User: Which surface of this bacterial cytochrome c domain-containing protein does the 85-residue minibinder cover?

Target: MKTLLLSILLSTTIFANDYSEGYNVYKNKCSSCHAEKMSRDQVLKNMHTLKAPPMLEISNRLKQNVITLDDDDDIKRQLIIAFVKEYIDNPSLDYSMCSAVALEKFGVMPSQKGKLSDREKQAVSEWLYDSFEGIKFQ

Starting binder: MEAAELLEKARIRIKGLKSAEKYARVILEFLKDQFPDNPKVVAVLDKFGSPDFINRFFREHPGDEEKAFEAFAENLAKALEEVEK

Predicted starting complex, target first:
Amino acid sequence: MKTLLLSILLSTTIFANDYSEGYNVYKNKCSSCHAEKMSRDQVLKNMHTLKAPPMLEISNRLKQNVITLDDDDDIKRQLIIAFVKEYIDNPSLDYSMCSAVALEKFGVMPSQKGKLSDREKQAVSEWLYDSFEGIKFQ
Amino acid sequence: MEAAELLEKARIRIKGLKSAEKYARVILEFLKDQFPDNPKVVAVLDKFGSPDFINRFFREHPGDEEKAFEAFAENLAKALEEVEK
Repeated sequence: MKTLLLSILLSTTIFANDYSEGYNVYKNKCSSCHAEKMSRDQVLKNMHTLKAPPMLEISNRLKQNVITLDDDDDIKRQLIIAFVKEYIDNPSLDYSMCSAVALEKFGVMPSQKGKLSDREKQAVSEWLYDSFEGIKFQ
Repeated sequence: MEAAELLEKARIRIKGLKSAEKYARVILEFLKDQFPDNPKVVAVLDKFGSPDFINRFFREHPGDEEKAFEAFAENLAKALEEVEK
């Protein structure tokens, strides 16, 4: 009985990283259009069939384009999370951080307003930032 | 950290930014996330996010997005400092 409880606890910890609330929101609400990861060459090869950029590319581009005055990583993370939450509800060409080529191909993402709860938006936005830390889109 | 101080730390220039107004809305969302339980701060953020108020800054600086954002951020900082006294 004690050994089974320890195994369950260890397994839950491991799966919590793989099945975070944010990842579940991504799988359920975003993955029909956004692949999780693709290399740059895979994106270029499949450009004509893709519906949207992969999440890895989006995460990397956000981190490249948001620059704080004193390079404060905590403030940068919070700004990116706020940006993603605002963009999910109110996407527009005006503040898309995609390349000109990506915008020409994919256009502006359709609004998801009313389709995600505030909790779901927070969770997926945190996942988008956190899950690709140290992973370069190339 | 007080809201005016956090705003100053969060002021950024985003590469490839096409609309400083939309970025100003992101800053407001960010500050509301940090101070959800401070009604004086929330009231300032709601005022600055109202369409008539926020659009004034960007209509008065057409073609100069950075100047419009700087005016917005400076006025927001002053308003936050006033309510945090």

Advisor: It covers a helical face bearing target I75, Q78, L79, A82, F83, K85 and E86, along with nearby D94 and Y95. The binder meets it with its first two helices and their connecting loop. All structures and binding effects here are computed estimates, and only experiments could confirm them.

User: Each round edits the binder and is compared with the best design so far, the parent sequence. What does Q34→E do?

Advisor: It is computed to be unfavorable. Binder Q34, in the second helix, only grazes target Q78. With glutamate the binder has no reliable predicted placement, so the cause is uncertain.

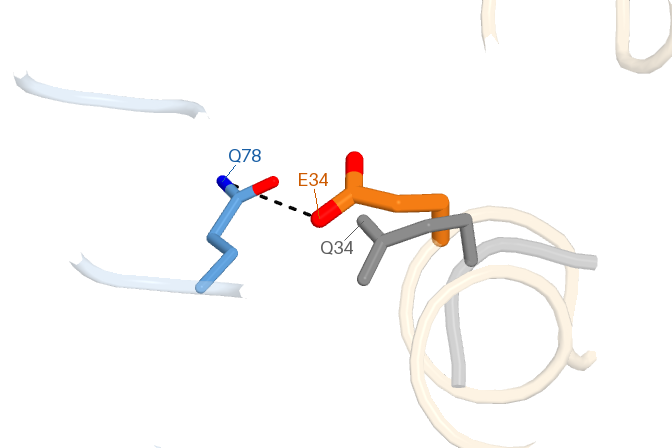
Q34→E beside target Q78, with the old side chain gray, the new one orange and target residues blue. Here and below, any dashes link polar atoms that lie close in one sampled model; a bond that most other predictions lack is treated as absent in the text.

User: And I27→S?

Advisor: This is computed to be neutral. The second-helix isoleucine brushes target L79, while serine makes no lasting contact, suggesting that this touch contributes little. The parent sequence stays.

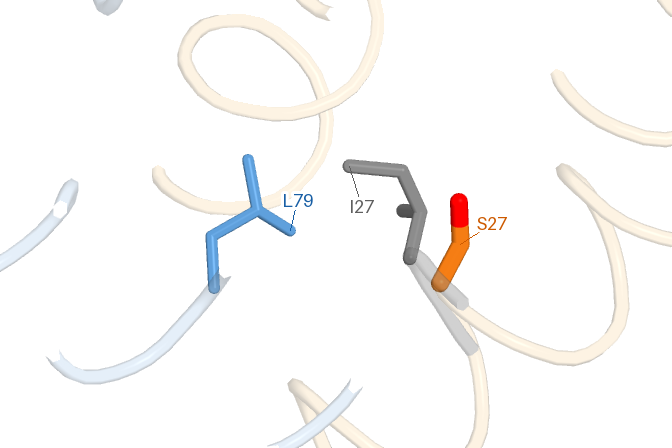
I27→S with target L79.

User: What about E29→D?

Advisor: The edit is computed to be unfavorable. In the second helix, binder E29 rests against target A82, near the similarly negative E86. Aspartate keeps the charge with less reach, but its complex is too uncertain to explain the decline.

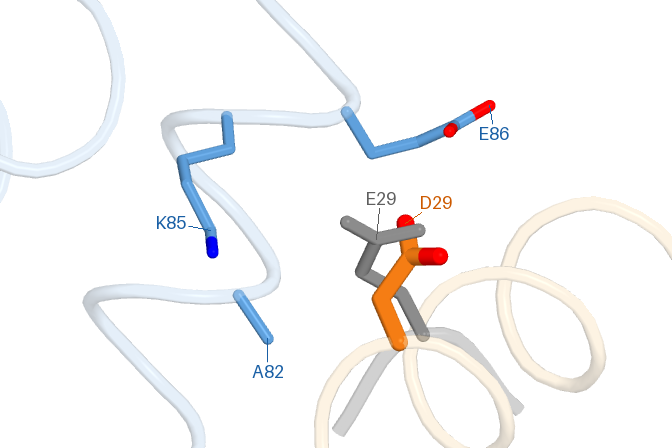
E29→D with target A82, K85 and E86.

User: How does K18→A fare?

Advisor: It is computed to be favorable and enters the parent sequence. The loop lysine lies against target D94, their backbones hydrogen bonded; alanine only skims F83, D94 and S96. Binder K22 meanwhile moves from target Y95 to F83 and E86. A smaller residue may let the binder settle differently.

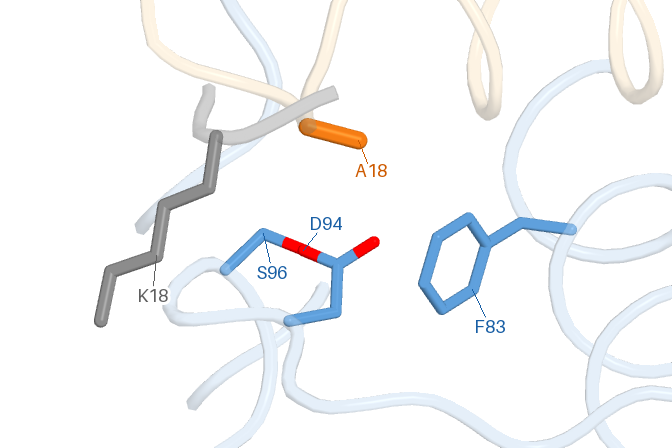
K18→A with target F83, D94 and S96, the old binder overlaid on the new pose.

User: What happens with R13→F/A18→G?

Advisor: Together they are computed to be neutral, and neither is kept. In the loop, binder R13 leans on target I67 and L69, whereas phenylalanine finds no stable partner. Glycine, like alanine, touches lightly around target D94. Binder L6 and I12 gain contacts while K22 and R25 lose some, possibly balancing out.

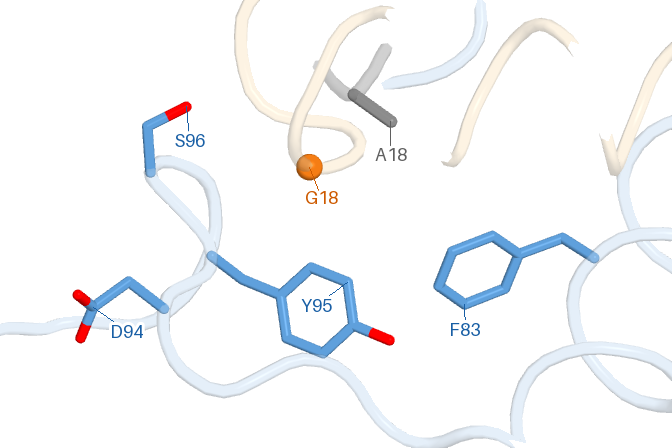
A18→G with target F83, D94, Y95 and S96.

User: And V26→L?

Advisor: That is computed to be strongly unfavorable. Binder V26, in the second helix, nestles against target A82, F83 and E86. Leucine may be too long for this space, though without a dependable modelled pose that remains an inference.

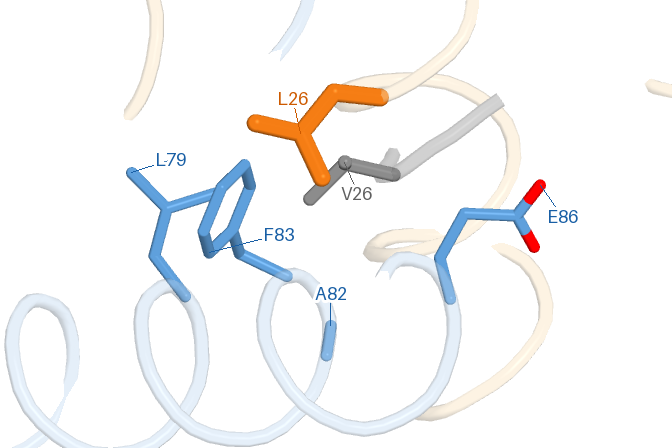
V26→L with target L79, A82, F83 and E86.

User: What comes of I12→H/I14→F?

Advisor: The pair is computed to be favorable, and both edits carry forward. In the loop, histidine touches target L69 more lightly than isoleucine does, while F14 just reaches target I67 from a previously unengaged position. Binder L17 gains a backbone hydrogen bond with target M97, and S19 bonds to target D94, although K22 and R25 lose contacts. The loop may sit better, but neither edit can be credited alone.

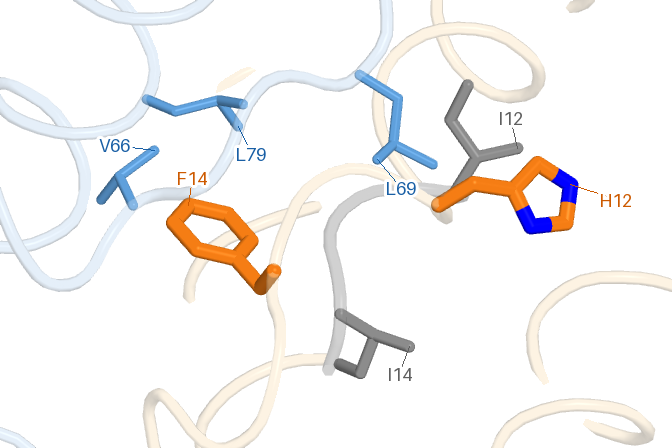
I12→H/I14→F with target V66, L69 and L79.

User: How about V26→A?

Advisor: Alanine here is computed to be strongly unfavorable. It keeps target F83 but gives up valine's contacts with A82 and E86, and binder A10 leaves target L79. Given the leucine result, this site seems to need a closely matched size and shape.

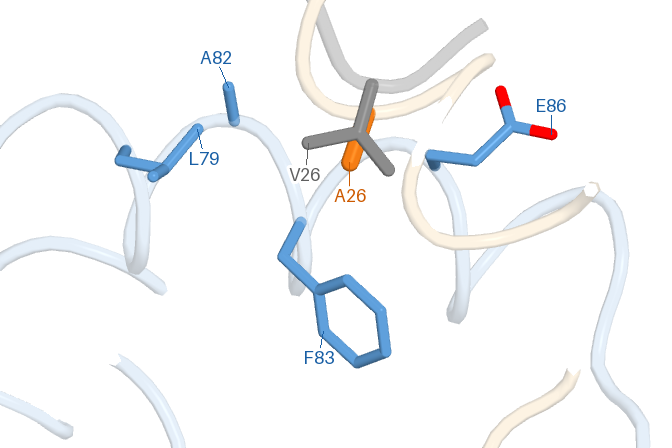
V26→A with target L79, A82, F83 and E86.

User: What does R13→K/K22→G do?

Advisor: The combination is computed to be neutral, leaving the parent sequence unchanged. Binder 13 trades contact with target T68 for glancing touches on N65 and I67. Glycine in the second helix loses K22's contact with target Y95, and the L17 backbone bond to target M97 goes too. The contacts don't explain why this costs so little.

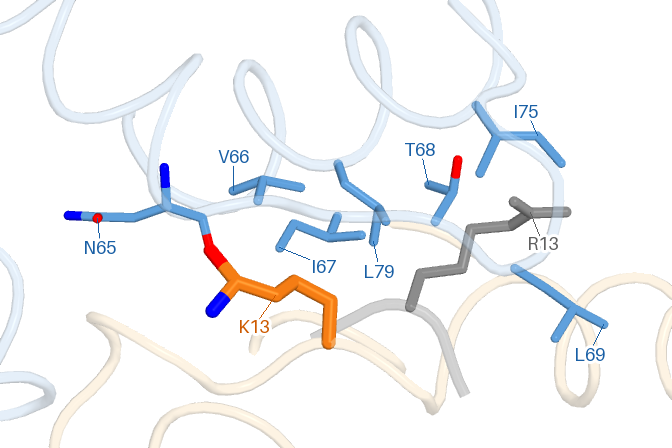
R13→K with target N65, I67, T68 and L69.

User: And K9→M?

Advisor: It is computed to be unfavorable. Both side chains lie against target I75 from the first helix, so the local contact offers no explanation. The cost may arise in the binder's loop, where G16 and L17 lose hydrogen bonds to target S96.

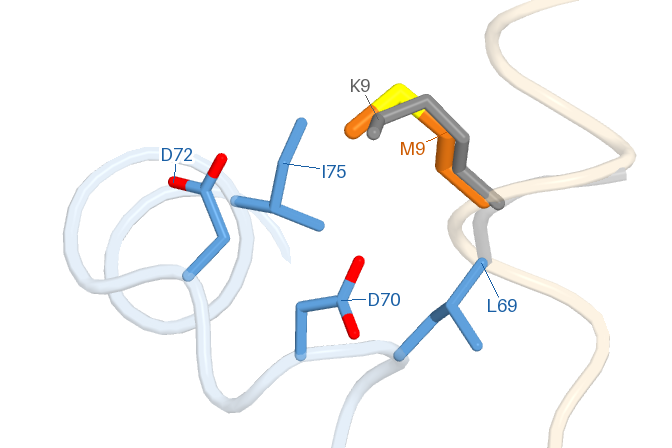
K9→M with target L69, D70, D72 and I75.

User: What about G16→N?

Advisor: This edit is computed to be favorable and joins the parent sequence. Glycine's backbone bonds to target S96, whereas asparagine merely brushes N65. The loop releases its bonds to target S96 and M97, while binder K15 gains hydrogen bonds to the backbones of target Q64 and N65, and R13 meets target L69. The benefit probably comes from this shift of the loop.

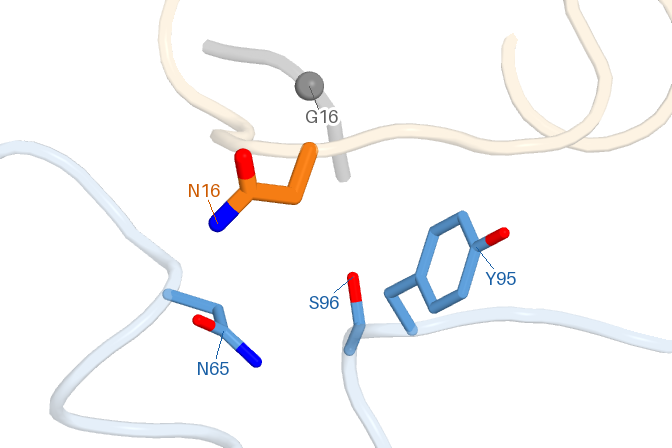
G16→N with target N65, Y95 and S96.

User: How does R13→K do by itself?

Advisor: On this parent sequence it is computed to be unfavorable. Binder R13 now shares a backbone hydrogen bond with target I67, lies against I67, L69 and L79, and forms a salt bridge with D72. Lysine holds none of these, and binder K15 loses target Q64 and N65. Positive charge alone apparently cannot replace arginine's reach and broad tip.

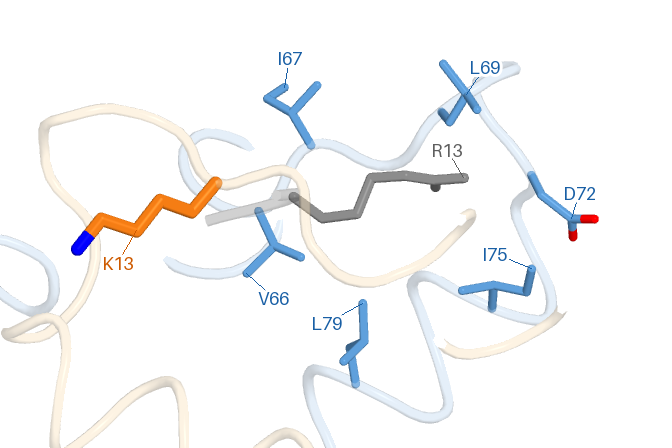
R13→K with target I67, L69, D72 and L79.

User: And A10→Q/Q34→R?

Advisor: These edits are computed to be strongly unfavorable together. In the first helix, position 10 switches from target L79 to I75, which binder L6 and K9 both leave, and R13 loses its backbone bond to target I67. R34 keeps glutamine's hydrogen bond to target Q78 and adds a salt bridge with D74. Q10 may crowd the first helix away, but the two effects cannot be separated.

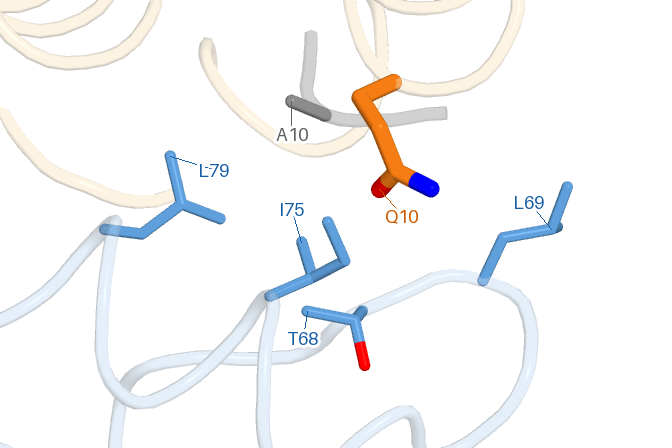
A10→Q with target T68, L69, I75 and L79.

User: What does N16→K change?

Advisor: It is computed to be neutral, so asparagine stays. The faint touch on target N65 gives way to a backbone hydrogen bond to S96, while binder F14 loses target L79, perhaps an even trade.

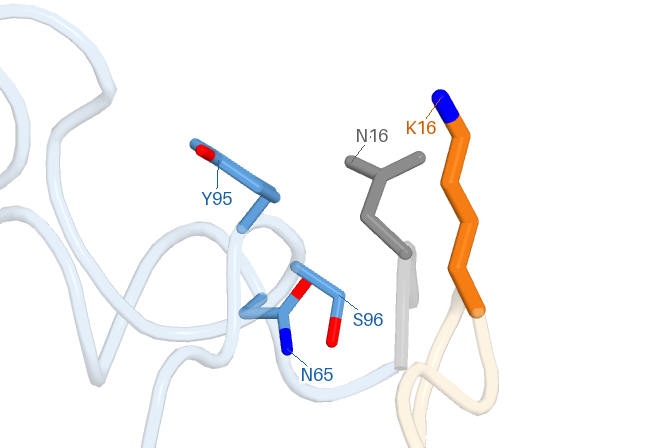
N16→K with target N65, Y95 and S96.

User: How about A18→W?

Advisor: Tryptophan is computed to be strongly unfavorable. Alanine skims target L93 and D94, whereas the large ring presses against F83. Binder R13 loses target L79 and its backbone bond to I67, and K15 its bond to target Q64. Bulk here seems to dislodge the loop, consistent with alanine improving on lysine.

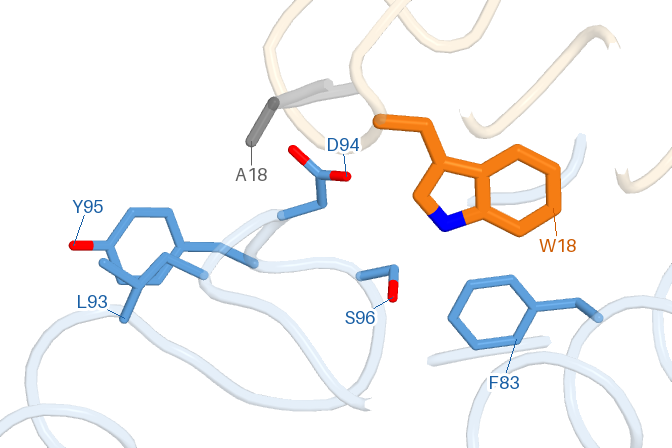
A18→W with target F83, L93 and D94.

User: And N16→M?

Advisor: That edit is computed to be strongly unfavorable. Methionine keeps a light touch on target N65 and adds one on M97, but binder K15 loses its hold on target Q64 and N65. Since the similarly long lysine is tolerated, methionine's hydrophobicity is a likelier cause than its length.

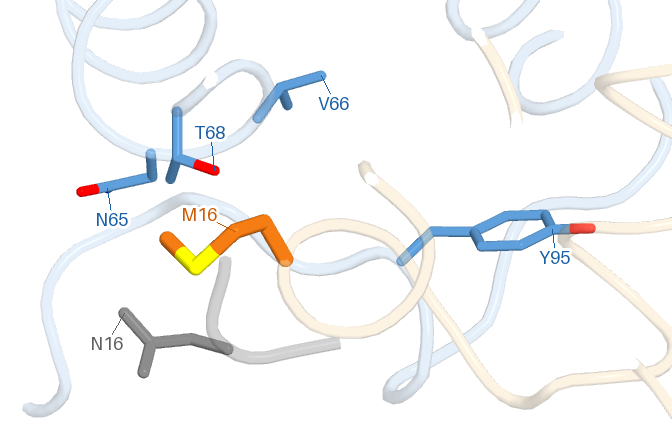
N16→M with target N65, V66, T68 and Y95.

User: What happens with K15→Q?

Advisor: It is computed to be unfavorable. The loop lysine bonds to the backbones of target Q64 and N65 and lies along N65 and I67; glutamine keeps no consistent contact. Binder R13 also loses its backbone bond to target I67. New contacts by binder L17 and S19 apparently don't compensate, suggesting that lysine helps position the loop.

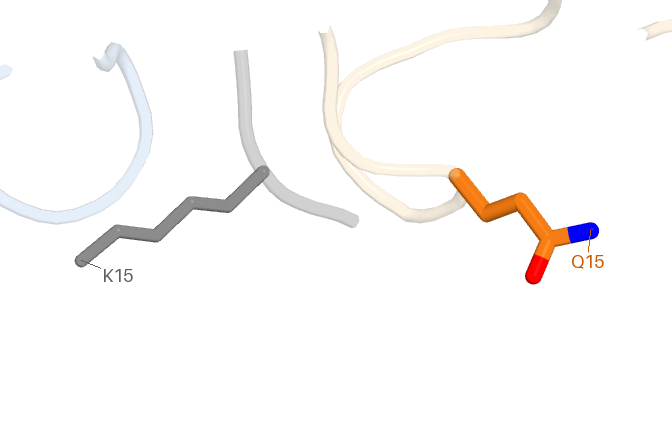
K15→Q, with the old binder overlaid on the new pose and no target residue near enough to draw.

User: And E29→Q?

Advisor: Glutamine is computed to be favorable and passes into the parent sequence. It keeps target A82, giving up glutamate's salt bridge with K85 but also its repulsion from E86. Binder Y23 gains contact with target M97. Removing the charge while keeping the length plausibly explains the gain; aspartate does neither.

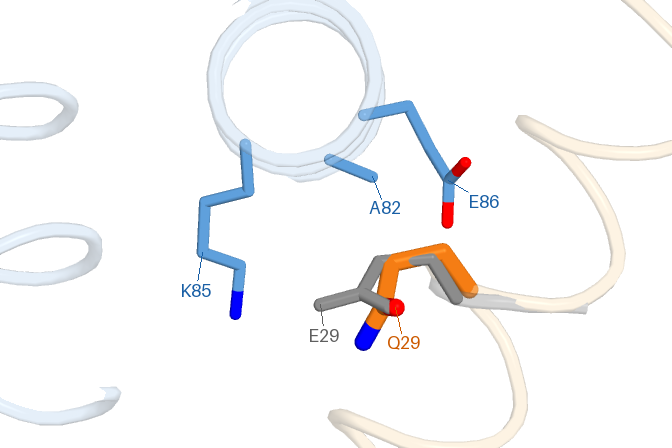
E29→Q with target A82, K85 and E86.

User: What does R13→K do on this parent sequence?

Advisor: Here it is computed to be unfavorable. Arginine hydrogen bonds to the backbone of target I67, lies across L69, I75 and L79, and pairs with D73. Lysine only rests against I67, and binder K15 loses its bonds to target Q64 and N65. R13 and K15 seem to hold the loop jointly, which may be why replacing arginine, alongside other edits, matters little before G16→N.

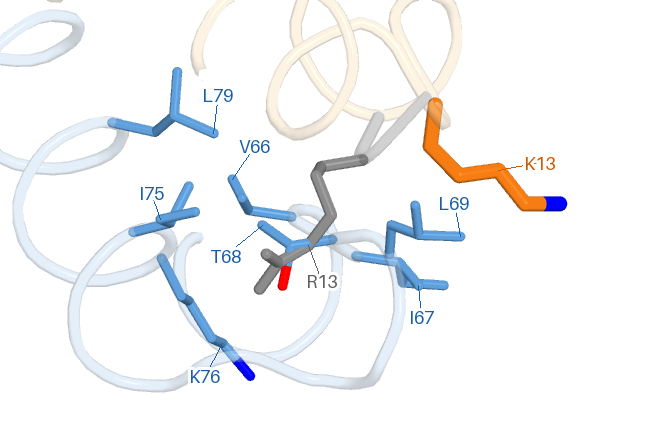
R13→K with target I67, L69, I75 and L79.

User: Which design comes out best overall?

Advisor: The one carrying I12→H/I14→F/G16→N/K18→A/E29→Q. It is computed to be far more favorable than the start, and its interface is confidently predicted.

Its sequence is: MEAAELLEKARHRFKNLASAEKYARVILQFLKDQFPDNPKVVAVLDKFGSPDFINRFFREHPGDEEKAFEAFAENLAKALEEVEK

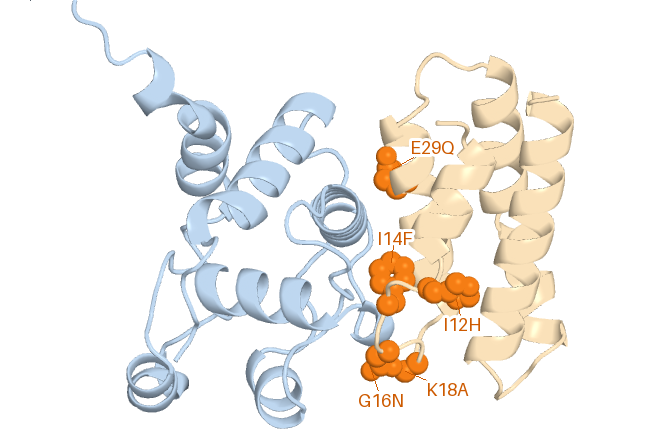
The final complex, with the target pale blue, the binder pale orange and side chains that differ from the start as orange spheres.

User: So what does this target want from a binder?

Advisor: The predictions favor close nonpolar contact along the target's helical face. Binder L6 and K9 cover target I75, A10 and F30 meet L79, and V26 fits against A82 and F83, preferring valine to either leucine or alanine. Binder Y23 adds aromatic contact with target F83 and M97. At the polar edge, they favor an uncharged glutamine at binder 29, near target E86, while binder D33 pairs with target K85.

In the binder's loop, they favor arginine at 13 and lysine at 15, which hydrogen bond to the target backbone at Q64, N65 and I67, with arginine also reaching acidic D73. Between them, F14 rests on target V66. Binder 16 suits a polar residue and 18 a small one, while S19 and K22 meet target D94.

The predictions argue against bulk at binder 18, methionine at 9 or 16, and acidic residues at 29 or 34. Above all, they discourage gaining a local contact at the cost of the R13 and K15 hydrogen bonds.